Editing an antibody against ThiS

The only phenylalanine in ThiS, a bacterial thiamine biosynthesis protein, lay at the heart of the site, on a strand leading into a tail of glycines. The starting antibody Fv met it with heavy-chain loops H2 and H3, while H1 covered a neighbouring hydrophobic patch. All structures and outcomes described here were predicted by computation, and none was tested in an experiment.

Target: MTLTINGEERTIGGEGMSAADLAAHLGLEGRIAMERNGMILKRDEWENETLEQGDTIEIVQFVGGG

Starting design: VH: QVQLQESGPGLVKPSETLSLTCTVSGGSVNNLYYGWGWIRQPPGKGLEWIGSIEAPEFPYYNPSLKSRVTISVDTSKNQFSLKMNSMTAADTAVYYCARVGGAVVGREIDVDTLYFDYWGQGTLVTVSS VL: QSALTQPPSVSGAPGQRVAISCTGSSANIGAGYDVHWYQQLPRTAPKLLIYGNDKRPSGVPDRFSGSQSGTSASLVITGLQPEDEADYFCQSYDNSLDARVFGTGTKVTVL

Backbone model:
């Protein structure tokens, strides 16, 4: 499917891919926030949030600190 | 322009739980780039950070308080809240809610740079037997 | 034993320069964490005055400036005015306390 991730179009995954699958595919670790089509996704809902063709995904990583 | 307003009881009995709510207007509490925090100030004294949600769903608490503190967000009401258990006279203070900001480079927020850019007016909480 | 120590008070006449120190350690300012400054007018909430060591939010006059060196930071007020009479607090992160920490506070008196 084609997604827009942080303003860039990407062809990634296939039918049934979740937000959790996307995070794993991108190798995202630690403190991550994800927004799908303008809505922040709760971390415990990522496995059940099925992505769709043409979705706009915004990902922010929190770095630093202890 | 973002505005914050605290609400909750001004008097709490010892050993009881404090519950405060901060209502956000002129902006959304549901934001990737801003956090939400609580700071207190005993009368005539300095400021103490209680805790913040600095990344969505990642609360951080002052270790001196963290066993007693919970901060949560209610996106449907555009509010965030403070719950503090086991109140004592030493907890008497003005309680402020505040928005947390920081440096953004690319799509990264450096938590080492975090500051409090908008504050509520504060609410006095007295703990009295 | 505050992580960030400030002088309790400083004073100056209108038009003069005052400086407020914020003395930290290798666990906070010396570890490279930003220093922020807040102005608290009497009986009001704190207001962000300086962030990121030396940056001013919109609406803060350029007579307020911040700097950082080593384990310490400084807030300088030039052209001191009567409305600058307030308490001033620095703030940073301390990695030994795992906490956001505020300085002890400085009362500025305009003579």
């Amino acid at each position: 499917m084609t997604l827009t991730i942080n303003g860039e179009e990407r062809t990634i995954g296939g039918e049934g891919m979740s937000a959790a699958d996307l995070a794993a595919h991108l190798g995202l670790e630690g403190r991550i926030a994800m927004e799908r089509n303008g809505m922040i996704l709760k971390r415990d809902e990522w496995e059940n949030e099925t992505l769709e063709q043409g979705d706009t995904i915004e990902i922010v990583q929190f770095v630093g600190g202890g | 322009q973002v505005q914050l307003q605290e609400s909750g009881p001004g008097l709490v009995k010892p050993s009881e739980t404090l519950s405060l709510t901060c209502t956000v207007s002129g902006g959304s509490v549901n934001n990737l780039y801003y956090g939400w925090g609580w700071i207190r100030q005993p009368p005539g004294k300095g400021l103490e950070w209680i805790g913040s949600i600095e990344a969505p769903e990642f609360p951080y608490y002052n270790p001196s308080l963290k066993s007693r503190v919970t901060i949560s967000v209610d996106t449907s009401k555009n509010q965030f809240s403070l719950k503090m258990n086991s109140m004592t006279a030493a907890d008497t203070a003005v309680y402020y809610c505040a928005r947390v900001g920081g440096a953004v480079v690319g799509r990264e927020i450096d938590v080492d740079t975090l500051y409090f850019d908008y504050w509520g007016q504060g609410t006095l909480v007295t703990v009295s037997s | 034993q505050s992580a960030l120590t400030q002088p309790p008070s400083v004073s100056g006449a209108p038009g003069q320069r005052v400086a407020i120190s914020c003395t930290g350690s290798s666990a906070n300012i010396g570890a490279g964490y930003d220093v922020h400054w807040y102005q608290q007018l009497p009986r009001t909430a704190p207001k962000l005055l300086i962030y990121g060591n030396d940056k001013r939010p919109s609406g803060v006059p350029d007579r307020f400036s911040g700097s950082q060196s080593g384990t310490s930071a400084s807030l300088v007020i030039t052209g001191l005015q009567p409305e600058d009479e307030a308490d001033y607090f620095c703030q940073s992160y301390d990695n030994s306390l795992d906490a956001r920490v505020f300085g002890t506070g400085t009362k500025v008196t305009v003579l």

Numbering runs sequentially along each chain, not by an antibody scheme. Antibody residues are marked heavy or light, and unmarked residues belong to the target. Each mutant was built from the best design so far and compared with it.

The first mutant combined heavy F58→G in H2 with heavy E108→R in H3. The phenylalanine had rested against R31, while the glutamate only grazed Q61 and V63. The modelled interaction got weaker, and no reliable pose emerged. Trading an aromatic ring for flexible glycine was a plausible cause, though the edits were not separated.

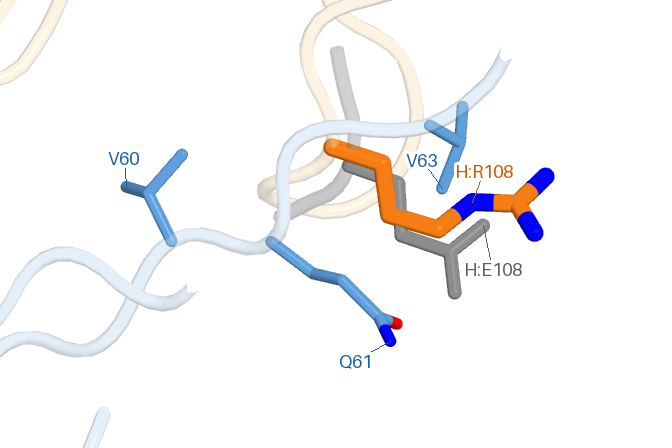
Heavy E108→R near target V60, Q61 and V63, with the old side chain gray, the new one orange and target residues blue. Dashes in these pictures mark polar contacts in a single prediction; some don't hold up in repeat predictions, and the text doesn't count them.

Next came heavy E57→Q in H2 and light Y93→S in L3. The glutamate had lain against K42 and hydrogen-bonded to the R43 backbone, and the tyrosine had brushed G66. Predicted strength stayed about the same, and neither edit was kept. Glutamine leaned on R43 without the hydrogen bond, and serine made no lasting contact, suggesting that neither the charge nor the ring was essential.

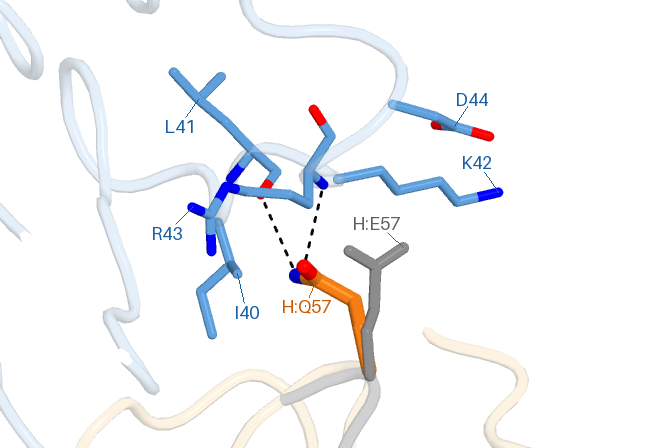
Heavy E57→Q beside target I40, L41, K42, R43 and D44.

Heavy E108→N was paired with heavy I109→Y. Unlike the peripheral glutamate, the isoleucine had nestled against V60 and F62, its backbone hydrogen-bonded to those of Q61 and V63. The result was a weaker modelled interaction, with no dependable pose. Such strand-like pairing holds side chains close to the target, so tyrosine may have been too bulky.

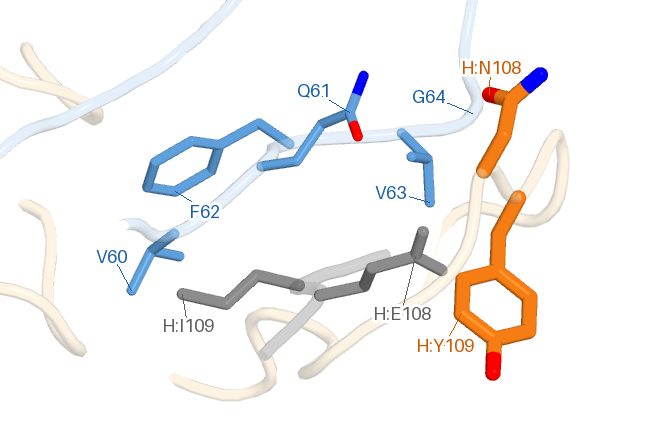
Heavy I109→Y and heavy E108→N, laid onto the earlier pose beside target V60 through G64.

Heavy P56→L changed an H2 proline that had touched A33, I40 and F62. The modelled interaction became much stronger, making this the best design so far. Leucine itself touched only I40, but heavy N30 gained contact with M39 and a hydrogen bond to the I40 backbone, and heavy E54 reached F62. Releasing proline's backbone constraint may have let the surrounding loops settle more closely.

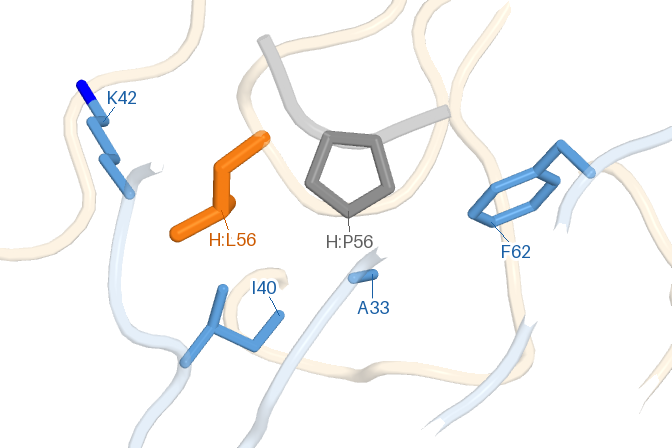
Heavy P56→L among target A33, I40, K42 and F62.

With the leucine carried forward, heavy E108→R was combined with light R100→Q in L3. The glutamate now rested on V63, whereas the light-chain arginine had no consistent target contact. Little changed in the strength of the modelled interaction, and the pair was dropped. The new arginine hydrogen-bonded to Q61 and the glutamine stayed clear of the target. An exposed hydrogen bond competes with water and may add little.

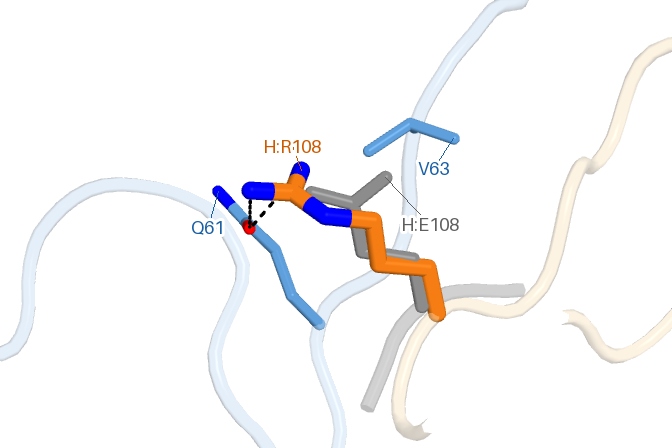
Heavy E108→R beside target Q61 and V63.

Another mutant carried heavy A55→V and heavy R107→M. The H2 alanine had touched F62, and the H3 arginine had lain against N6 while pairing its backbone with Q61. The modelled interaction weakened sharply. Both replacements kept those contacts, with valine adding A33 and methionine I59, but heavy N30 lost M39 and its bond to I40, and heavy L32 lost E35. Extra bulk or lost charge may have unsettled H1, outweighing the local gains.

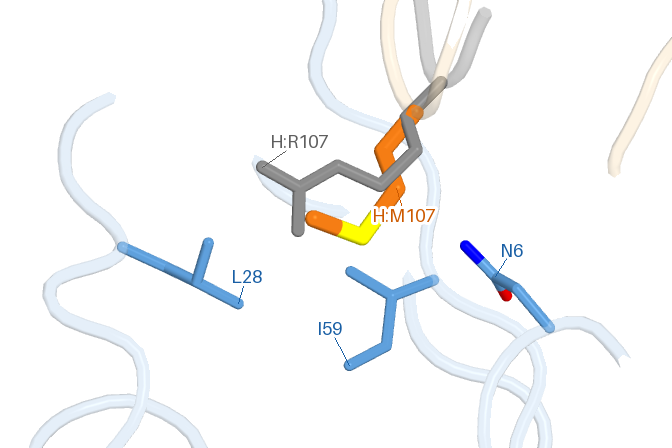
Heavy R107→M near target N6, L28 and I59.

Heavy Y33→G removed an H1 ring that had covered V60 and hydrogen-bonded to E58. The modelled interaction held roughly steady, and the edit was not retained. Glycine made no stable contact, but heavy E57 gained contact with R43, and heavy Y60 with R31 and G65, as some other contacts lapsed. Either the tyrosine contributed little or these adjustments compensated.

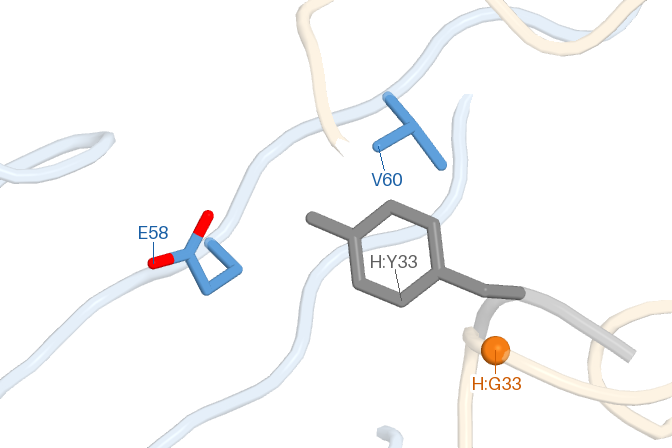
Heavy Y33→G beside target E58 and V60.

Heavy D110→A trimmed an H3 aspartate that had sat against V63. A much weaker modelled interaction followed. Alanine scarcely reached V63, and the pose shifted: heavy N30 lost M39 and its bond to I40, and heavy F58 lost F62, although heavy E54 gained a salt bridge to R31. The aspartate may have helped hold H3 in a shape that positioned the other loops.

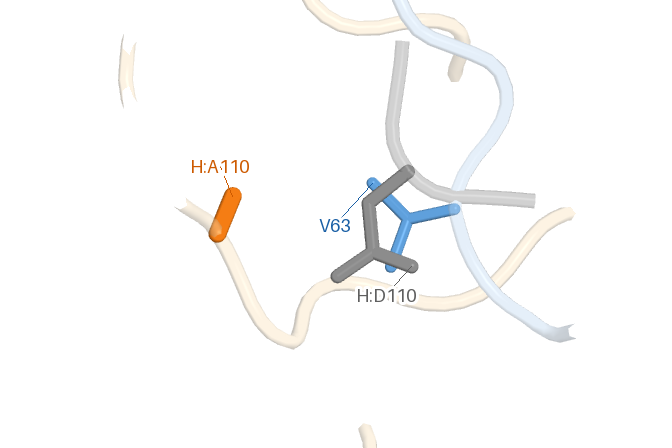
Heavy D110→A near target V63, with the old binder laid onto the new pose.

Heavy Y33→N came with light R100→D. The tyrosine had contacted E58 and V60, while the arginine had no regular partner on the target. This mutant's modelled interaction was far weaker, and its pose was uncertain. Since glycine and glutamine had been tolerated at these respective positions, losing the old side chains seemed an insufficient explanation. The new negative charge, the asparagine, or both may have been disruptive.

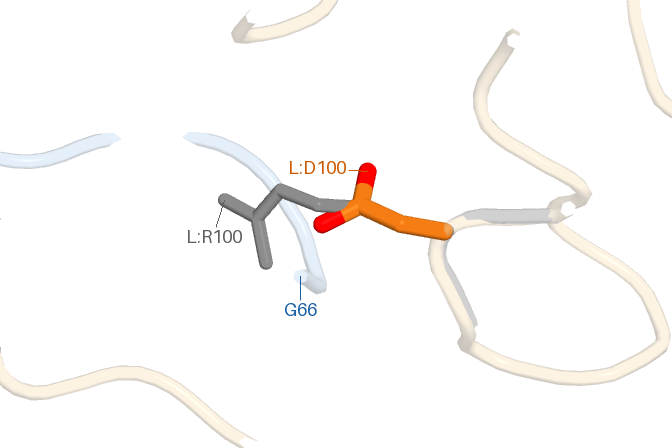
Light R100→D, laid onto the earlier pose near target G66.

Heavy E57→Y and heavy E108→Y replaced the glutamate touching K42 and the R43 backbone and the one touching V63. Together they weakened the modelled interaction. Heavy Y57 kept K42 but hydrogen-bonded to the L41 backbone instead, and heavy Y108 lay across Q61 and V63. These contacts did not explain the decline.

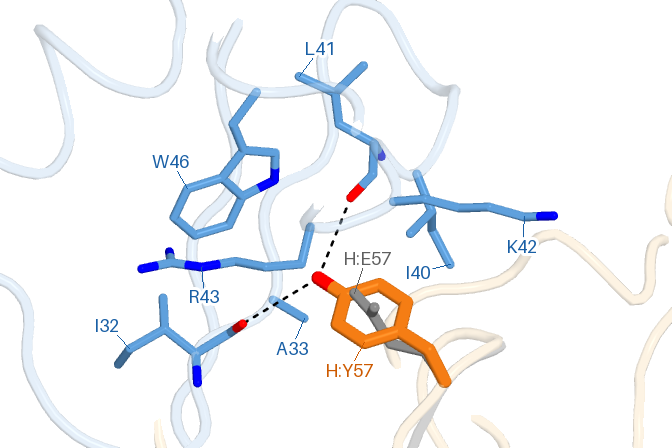
Heavy E57→Y near target L41, K42, R43 and W46.

Heavy N30→Q and heavy L56→R both altered residues resting on I40. The asparagine had also touched M39 and hydrogen-bonded to the I40 backbone. The modelled interaction came out weaker. Glutamine retained only M39, while arginine touched I40 and K42, bonded to the I40 backbone and formed a salt bridge with E45. Those gains may not have repaid the loss of the shorter amide's fit or of leucine's nonpolar surface.

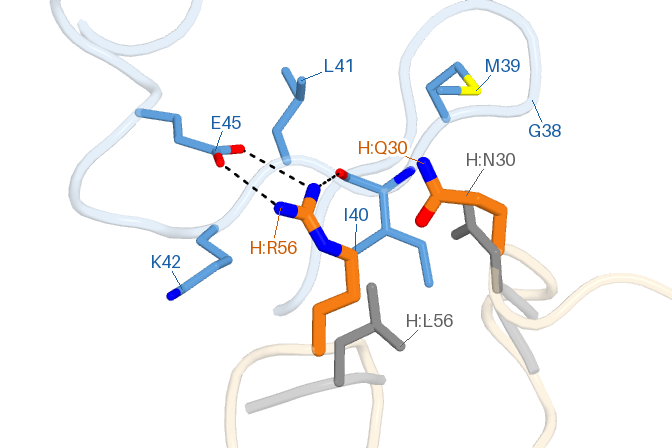
Heavy N30→Q and heavy L56→R around target M39, I40, K42 and E45.

Heavy E54→Q in H2 was tried with light R100→Q. The glutamate had lain against F62, and the arginine had made no persistent contact. The modelled interaction grew stronger, and both edits entered the best design so far. Heavy Q54 still touched F62 and light Q100 remained off the target, while heavy N30 lost M39 and heavy Y33 its bond to E58. A neutral amide probably cost less to bury beside the ring than a carboxylate, though neither edit was tested alone.

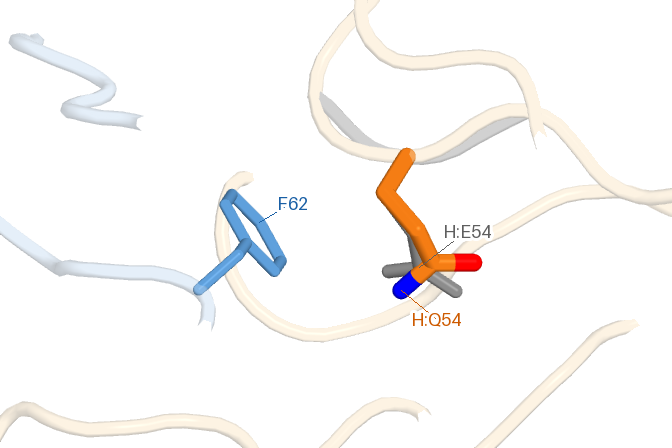
Heavy E54→Q beside target F62.

On that background came heavy F58→Q and heavy E108→N. The phenylalanine by then spanned R31, I32, A33 and F62, and the glutamate touched V63. The modelled interaction lost strength. Asparagine preserved the V63 contact, but glutamine kept only F62. As with the earlier glycine at heavy position 58, the missing ring was the likelier cause, although again a second edit accompanied it.

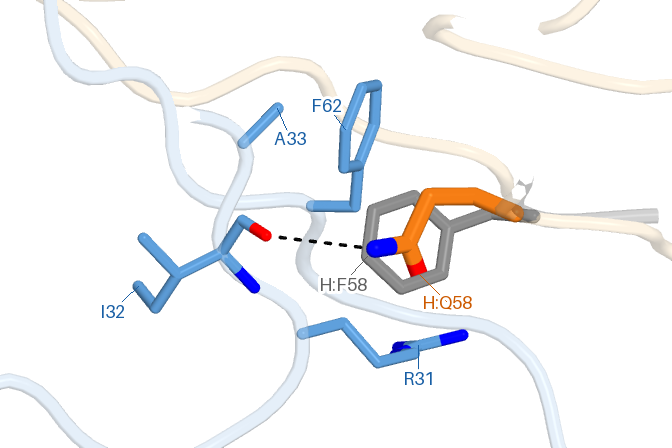
Heavy F58→Q among target R31, I32, A33 and F62.

Within H3, heavy V105→T was joined to heavy E108→R. The valine had no sustained target contact, and the glutamate lay on V63. There was no appreciable change in the modelled interaction, so both were left behind. Threonine found no partner and arginine only skimmed Q61 and V63, consistent with positions at the margin of the interface.

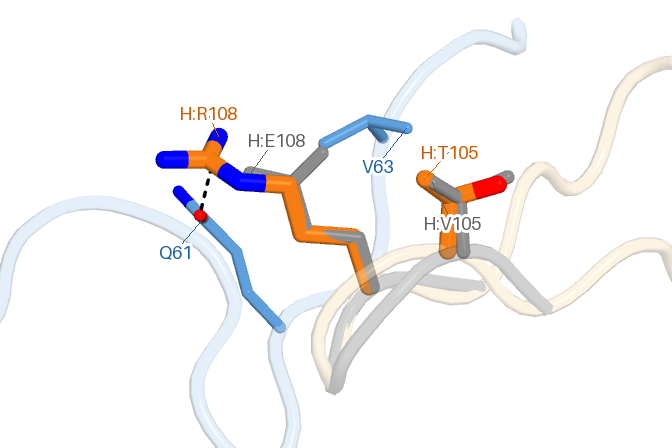
Heavy E108→R and heavy V105→T with target Q61 and V63.

Heavy G102→A, also in H3, was then combined with heavy E108→R. The glycine had not engaged the target consistently, and the glutamate still touched V63. The modelled interaction strengthened, and both edits were kept. Alanine stayed off the target, arginine rested on V63, and heavy N30 regained M39. Alanine may have stiffened the loop, since the arginine had brought no gain in other pairings, but the two effects were not isolated.

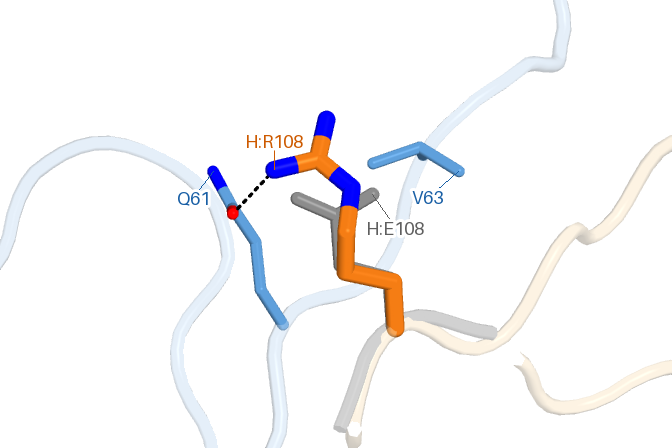
Heavy E108→R next to target Q61 and V63.

That mutant was the best overall, carrying heavy E54→Q, heavy P56→L, heavy G102→A, heavy E108→R and light R100→Q. Its modelled interaction was much stronger than the starting design's, and its interface was predicted with confidence.

Final design: VH: QVQLQESGPGLVKPSETLSLTCTVSGGSVNNLYYGWGWIRQPPGKGLEWIGSIQALEFPYYNPSLKSRVTISVDTSKNQFSLKMNSMTAADTAVYYCARVGAAVVGRRIDVDTLYFDYWGQGTLVTVSS VL: QSALTQPPSVSGAPGQRVAISCTGSSANIGAGYDVHWYQQLPRTAPKLLIYGNDKRPSGVPDRFSGSQSGTSASLVITGLQPEDEADYFCQSYDNSLDAQVFGTGTKVTVL

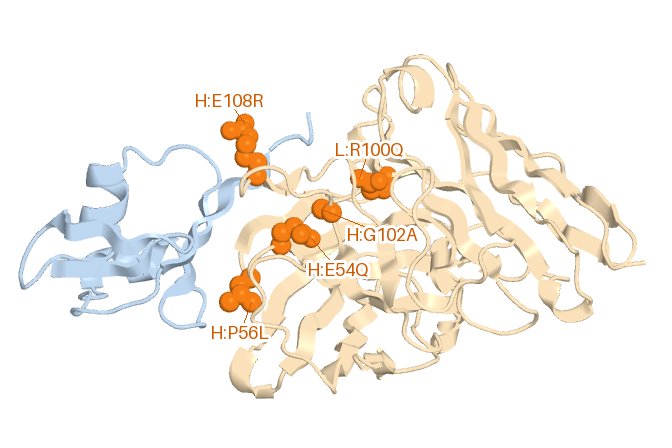
The whole final complex, with the target pale blue, the binder pale orange and side chains that differ from the start as orange spheres.

Taken together, the predictions favored a binder that paired with the target's last strand and covered the hydrophobic face beside it. Heavy R107, heavy I109 and heavy V111 supplied backbone hydrogen bonds to Q61 and V63, and heavy R107 also formed a salt bridge with E58. Around F62, uncharged side chains were preferred: glutamine at heavy 54, small alanine at heavy 55, an aromatic ring at heavy 58, and aliphatic residues at heavy 109 and heavy 111. Around I40, the favored set was hydrophobic heavy L32 and heavy L56, with the short amide of heavy N30 reaching the target backbone.

The predictions also favored keeping heavy D110, despite its modest contact, while heavy 33, heavy 57 and heavy 108 tolerated some replacements. They argued against extra bulk at heavy 55 or heavy 109, removing the ring at heavy 58, methionine at heavy 107, lengthening heavy N30, arginine at heavy 56 and aspartate at light 100, though each of these warnings rested on paired edits. Added contacts did not raise predicted strength when heavy N30 lost its hold on the I40 backbone.